# Fitting a Minibinder to Acyl Carrier Protein

A methionine sits on a helix of acyl carrier protein, with a leucine and valines to one side and acidic residues around them. That surface is our target, and our binder is a helical miniprotein of 81 residues.

Here is the target: MEVFEEVRDVVVEQLSVAPDAVKIDSKIIEDLGADSLDVVELVMALEEKFGIEIPDSEAEKLISIKDVVTYIENLNKNK

And here is the starting binder: SPPETPEEIVRRMKRYARRYLKVIDDLLEELIEAVRGEDEELSPEEREERIRELIEKLEVVFVKYARFMFRILEELKEALQ

This is the structural model for those sequences.
């Protein structure tokens, strides 16, 4: 399964949004309606899904779905 | 991947607690500003509504934080069996 699809599944579950509302350029707060608590919980769910630890300094930069997908893909390339 | 060790579970709980406490701290700062009445030009009614909204948001955060921490404590108990 591609990283985008896995991220979309996590976002759908955490934010209770329809899968087709989640696009690569969707902004997590502005477009998907997340508040600051939702963002924290989404980051933790992503860490669990992908078996990673996302430093707080990196988590702050994850504004859009694209940011999340790119971050995870870059971790895979560095392995 | 291998299951988490008890130490890894406790370290994850500590990290997650820090994240929740940051959210709480930020909401409390907003509440301080709203209570002081200096952060915006709001009517008294608008200020009361903002304070109510912040309190309600804090209540939600407290419940979610507690539920999440208890869930992790259960994971820890199972890992220690």
């Amino acid at each position: 399964m591609e990283v985008f699809e896995e991220v979309r599944d996590v976002v759908v579950e955490q934010l209770s949004v329809a899968p087709d509302a989640v696009k690569i350029d969707s902004k997590i707060i502005e477009d998907l309606g997340a508040d600051s608590l939702d963002v924290v919980e989404l980051v933790m769910a992503l860490e669990e899904k992908f078996g990673i630890e996302i430093p707080d300094s990196e988590a702050e930069k994850l504004i859009s779905i694209k940011d999340v997908v790119t971050y995870i893909e870059n971790l895979n390339k560095n392995k | 991947s291998p299951p988490e060790t008890p130490e890894e579970i406790v370290r994850r709980m500590k990290r997650y607690a820090r994240r929740y406490l940051k959210v709480i701290d930020d909401l409390l700062e907003e509440l301080i500003e709203a209570v002081r009445g200096e952060d915006e030009e709001l009517s008294p009614e608008e200020r009361e509504e903002r304070i109510r909204e912040l309190i309600e948001k804090l209540e939600v955060v407290f419940v979610k934080y507690a539920r999440f921490m208890f869930r992790i404590l259960e994971e820890l108990k199972e890992a220690l069996q």

All structures and binding effects that follow are computed estimates, and none has been checked by experiment. Each mutant is built on the best design so far, which we call the template, and is judged against it. Swaps are always in the binder.

## The first helix and its surroundings

We begin with arginine 15 to phenylalanine, which is computed to be strongly unfavorable. Arg15 forms salt bridges with the target's Glu47 and Glu53, while the mutant has no reliable predicted placement. Losing a positive charge beside those acids is the likely cost.

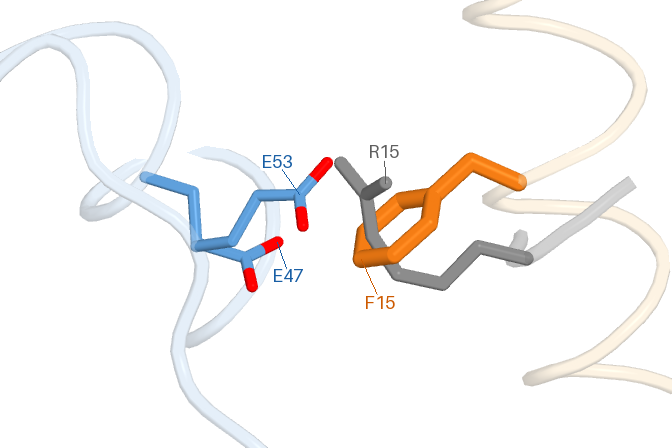
Arginine 15 to phenylalanine, with the old side chain gray, the new one orange, and target Glu47 and Glu53 blue. Only one of the repeated predictions is pictured each time, with dashes for its possible hydrogen bonds; some don't hold up in repeat predictions, and the text doesn't count them.

Tyrosine 16 to isoleucine comes out about level, so the template stands. Isoleucine still rests against the target's Met44 but gives up hydrogen bonds to that residue's backbone and to Glu47. Packing may be enough here.

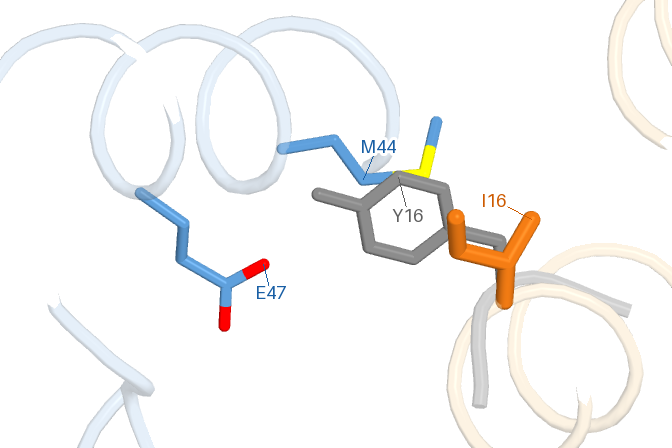
Tyrosine 16 to isoleucine, beside target Met44 and Glu47.

Tyrosine 65 to methionine, on the second helix, outperforms in silico and becomes the template. Neither side chain holds a lasting contact with the target. The binder's Val23 now meets target Leu37, but the contacts offer no direct explanation.

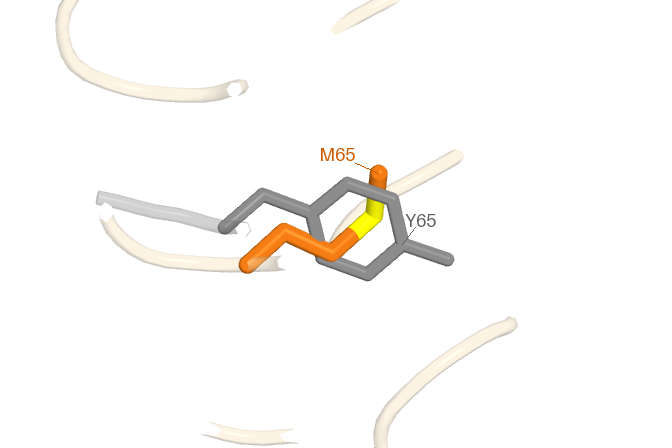
Tyrosine 65 to methionine, with no target residue near enough to draw.

## Over the hydrophobic patch

Arginine 19 to tryptophan is computed to be favorable, and we carry it forward. Arginine pairs with the target's Glu47 and Asp56 and hydrogen bonds to the Ile54 backbone. Tryptophan instead lies across Val40, Val43, Met44 and Asp56, with a hydrogen bond to Asp56. An indole offers a broad nonpolar face and a hydrogen bond donor, which plausibly suits a greasy patch with an acidic edge.

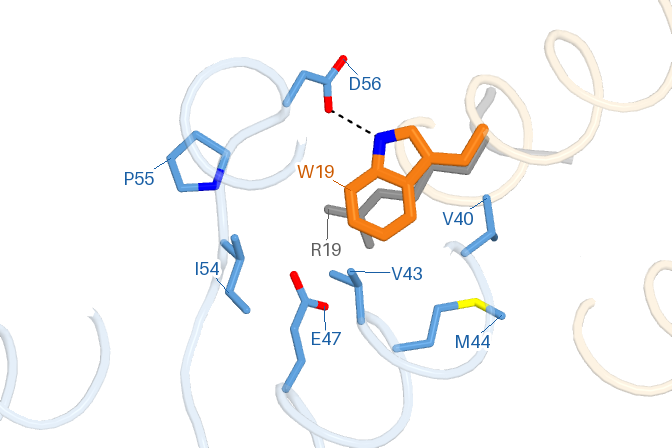
Arginine 19 to tryptophan, among target residues including Val40, Val43, Met44 and Asp56.

Next door, tyrosine 20 to leucine underperforms badly in silico. Tyrosine covers the target's Leu37 and Met44 and hydrogen bonds to Glu41. With leucine the complex becomes uncertain, suggesting that the ring's reach, its hydroxyl, or both matter.

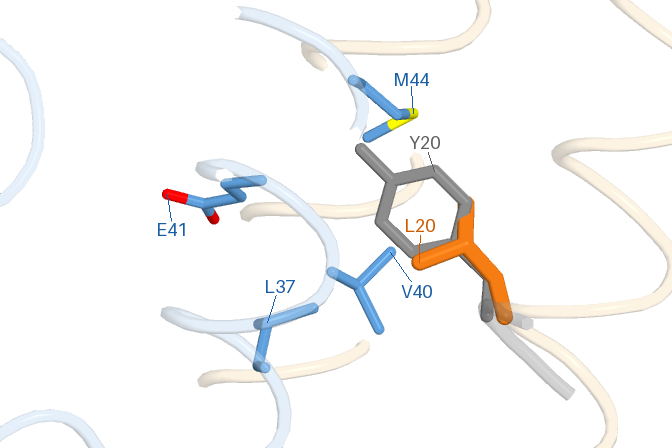
Tyrosine 20 to leucine, facing target Leu37, Val40, Glu41 and Met44.

## Where the acids border the patch

Now take arginine 12 to tyrosine together with arginine 15 to lysine. The pair is computed to be unfavorable. Arg12 only grazes target Glu47, whereas Tyr12 hydrogen bonds to Glu48. Lys15 keeps the bridge to target Glu47 and reaches the Ile54 backbone, but lets go of Glu53. Nearby packing shifts too, with the binder's Trp19 leaving target Met44 and touching Ala59. We cannot assign the loss to either swap alone.

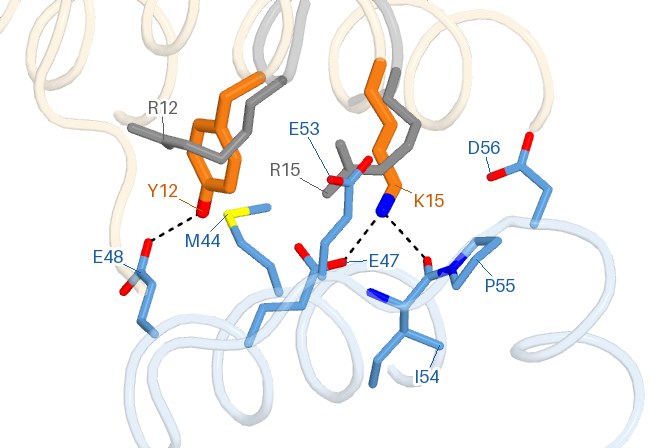
Arginine 12 to tyrosine and arginine 15 to lysine, near target Glu47, Glu48, Glu53 and Ile54.

Tyrosine 16 to glycine with arginine 18 to valine underperforms by a wide margin in silico, leaving no dependable arrangement. In the template, Tyr16 touches target Met44 and Glu47, and Arg18 pairs with target Asp56. The swaps remove the ring and the charge, and glycine may also loosen the helix.

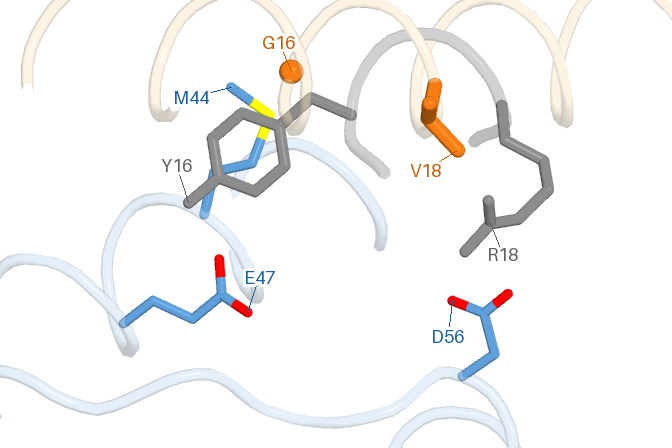
Tyrosine 16 to glycine and arginine 18 to valine, with target Met44, Glu47 and Asp56.

Tyrosine 16 to glutamate plus lysine 64 to arginine is computed to be highly unfavorable. The binder cannot be placed with confidence. Arginine retains the charge with which Lys64 engages target Glu41, but glutamate puts an acid where tyrosine bonds to target Glu47. Repulsion is plausible, although either swap could contribute.

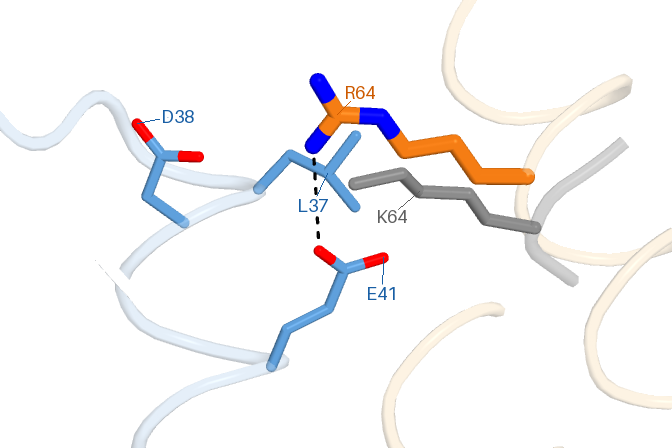
Lysine 64 to arginine, near target Leu37, Asp38 and Glu41.

With tryptophan 19 to leucine, the mutant greatly underperforms in silico. Leucine reaches only the target's Val40, abandoning Val43, Met44 and the hydrogen bond to Asp56. Being hydrophobic is apparently not enough at this position.

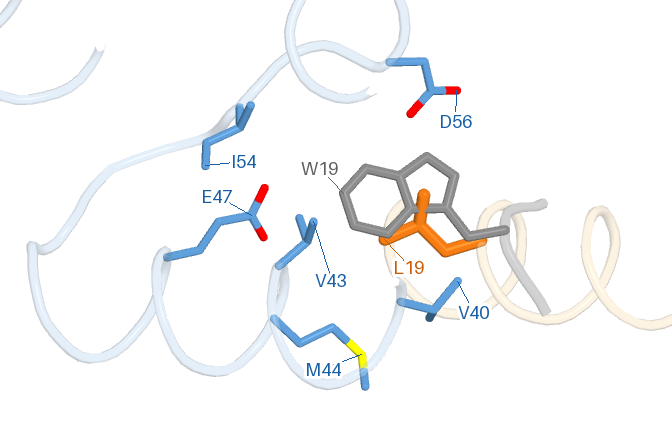
Tryptophan 19 to leucine, over target Val40, Val43, Met44 and Asp56.

Tyrosine 16 to histidine combined with lysine 64 to histidine outperforms in silico, and both swaps enter the template. His16 preserves the packing against target Met44 and the hydrogen bond to Glu47. His64 trades a salt bridge with target Glu41 for a hydrogen bond and adds contact with Leu37. Elsewhere, the binder's Arg15 gains the target's Ile54 backbone, while binder Arg71 loses its bridge to Glu48. Compact polar rings may suit these borders, but the credit belongs to the pair.

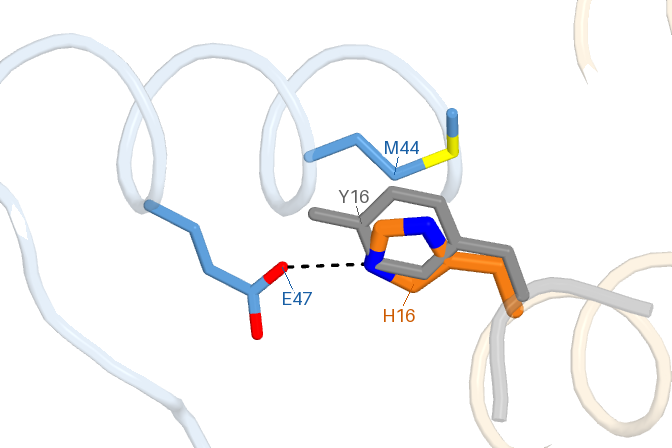
Tyrosine 16 to histidine, beside target Met44 and Glu47.

## The target's loop and neighboring helix

Arginine 15 to glutamate with valine 60 to phenylalanine is computed to be very unfavorable, and no trustworthy complex emerges. Val60 barely brushes target Leu37, whereas Arg15 engages target Glu47 and the loop residues Glu53 and Ile54. Reversing that charge probably repels the acids, though the bulky phenylalanine may hurt too.

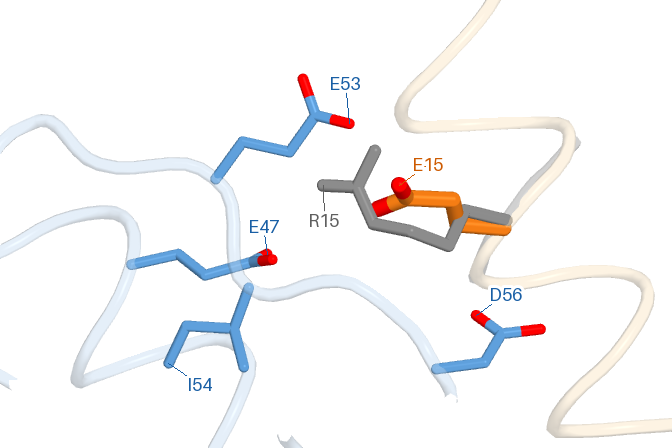
Arginine 15 to glutamate, laid onto the template's pose near target Glu47, Glu53, Ile54 and Asp56.

Tyrosine 20 to glutamine and phenylalanine 68 to tyrosine together underperform severely in silico. Both original rings lean on target Met44, and Tyr20 also contacts Leu37, Val40 and Glu41. The mutant's position is unresolved, so weaker coverage of the patch remains an inference.

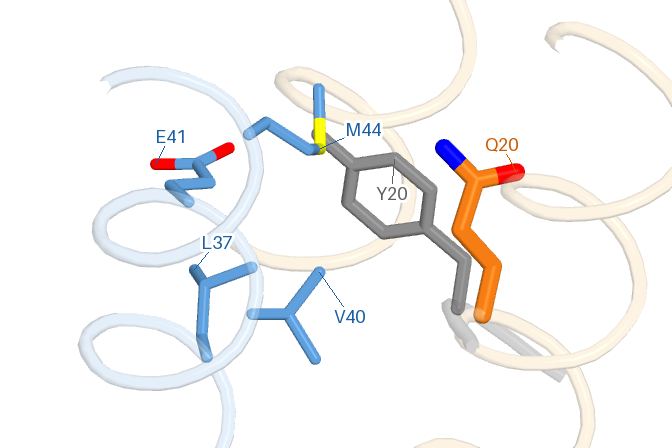
Tyrosine 20 to glutamine, overlaid on the template's pose against target Leu37, Val40, Glu41 and Met44.

For arginine 15 to isoleucine with phenylalanine 68 to aspartate, the computed result is sharply unfavorable. There is no convincing pose to inspect. One swap removes the partner of target Glu47 and Glu53, the other puts a charge where a ring meets target Met44, and both could be costly.

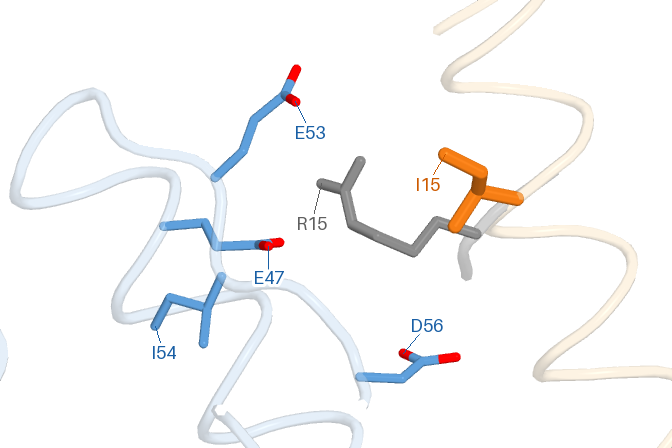
Arginine 15 to isoleucine, with target Glu47, Glu53, Ile54 and Asp56.

Arginine 15 to lysine, this time alone, is computed to be roughly neutral, and arginine stays. Lysine loses target Glu53 but holds Glu47 and the Ile54 backbone. Positive charge thus seems the main requirement, which hints that the earlier pair with Tyr12 suffers from that tyrosine or from the combination, although the template has since changed.

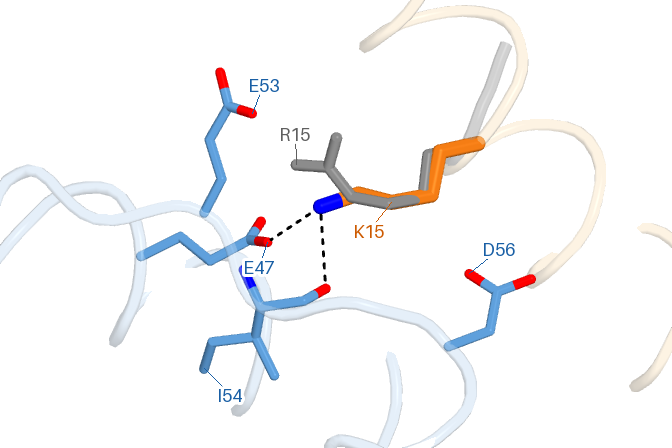
Arginine 15 to lysine, with target Glu47, Glu53, Ile54 and Asp56.

## Around the target's Leu37 and Val40

Histidine 64 to arginine underperforms in silico. Arginine keeps touching target Leu37 and forms salt bridges with Asp38 and Glu41, replacing histidine's packing and hydrogen bond at Glu41. Exposed ion pairs may not repay the cost of shedding water and ordering a flexible side chain.

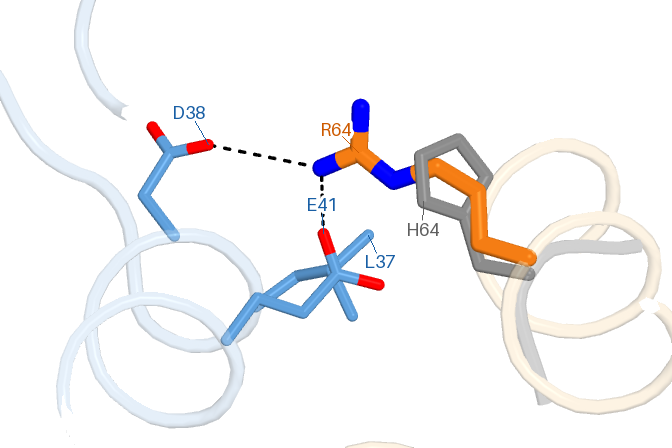
Histidine 64 to arginine, near target Leu37, Asp38 and Glu41.

Tryptophan 19 to leucine returns on the current template and is again computed to be strongly unfavorable. Contact shrinks to target Val40, without Val43, Met44 or Asp56, which supports our reading of the indole.

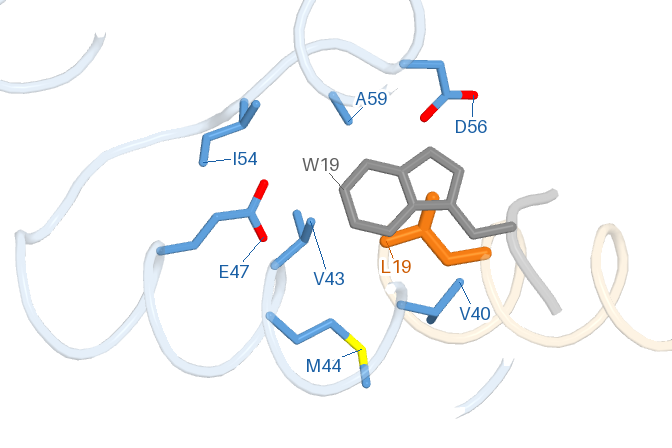
Tryptophan 19 to leucine, among target residues including Val40, Val43, Met44 and Asp56.

Valine 60 to leucine makes little difference in silico and is not kept. The longer side chain turns a glancing touch on target Leu37 into steady packing, but an added contact need not improve predicted binding.

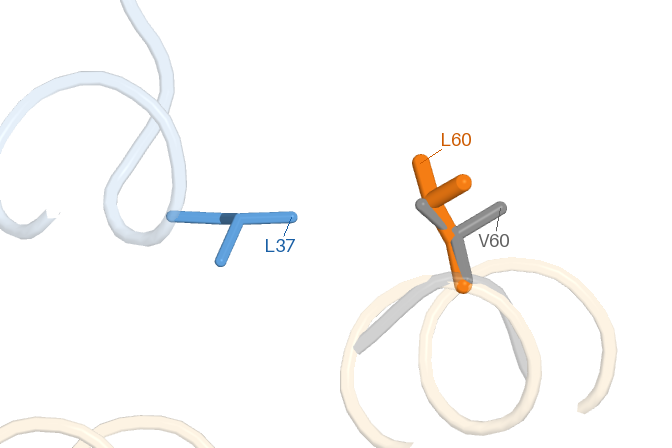
Valine 60 to leucine, beside target Leu37.

Alanine 17 to glycine with lysine 57 to arginine outperforms the template in silico and replaces it. Neither position makes sustained contact with the target, before or after. The binder's Tyr20 gains packing against target Glu41, perhaps through a small adjustment of the helices, but the cause is unclear.

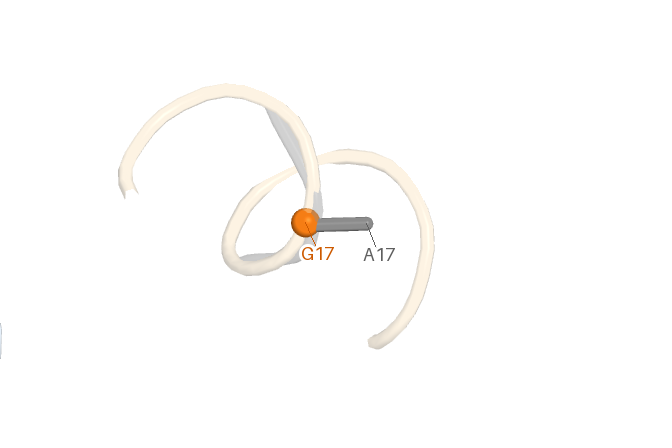
Alanine 17 to glycine, with no target residue near enough to draw.

## The whole interface

That mutant is the best design overall, and it far outperforms the start in silico. It carries His16, Gly17, Trp19, Arg57, His64 and Met65.

Here is its sequence: SPPETPEEIVRRMKRHGRWYLKVIDDLLEELIEAVRGEDEELSPEEREERIRELIERLEVVFVHMARFMFRILEELKEALQ

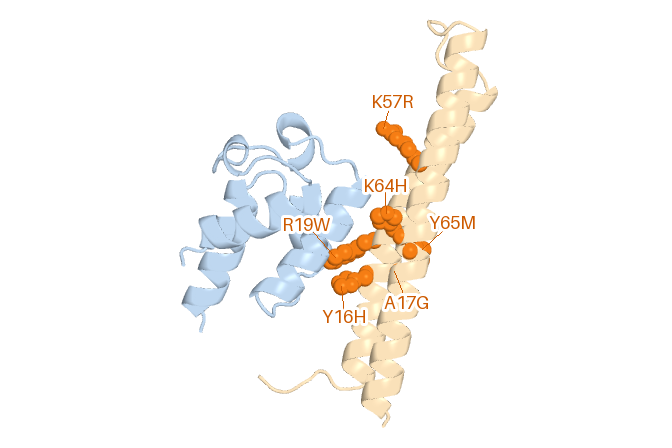
The final complex, with the target pale blue, the binder pale orange, and side chains that differ from the start as orange spheres.

So what does this target want? The predictions favor large aromatic side chains that also hydrogen bond. The binder's Trp19 and Tyr20 cover the target's Leu37, Val40, Val43 and Met44 while bonding to Asp56 and Glu41. Binder Val23, Val61 and Phe68 complete the packing, though none is tested alone.

Along the acidic rim, the predictions favor arginine or lysine at binder position 15, with Arg18 retained opposite target Asp56. Position 16 accepts several side chains that pack against target Met44, and histidines at 16 and 64 do well together. The things to avoid are leucine at 19 or 20, loss of the positive charge at 15, arginine at 64 and, judging from paired swaps, new acids facing this already acidic surface.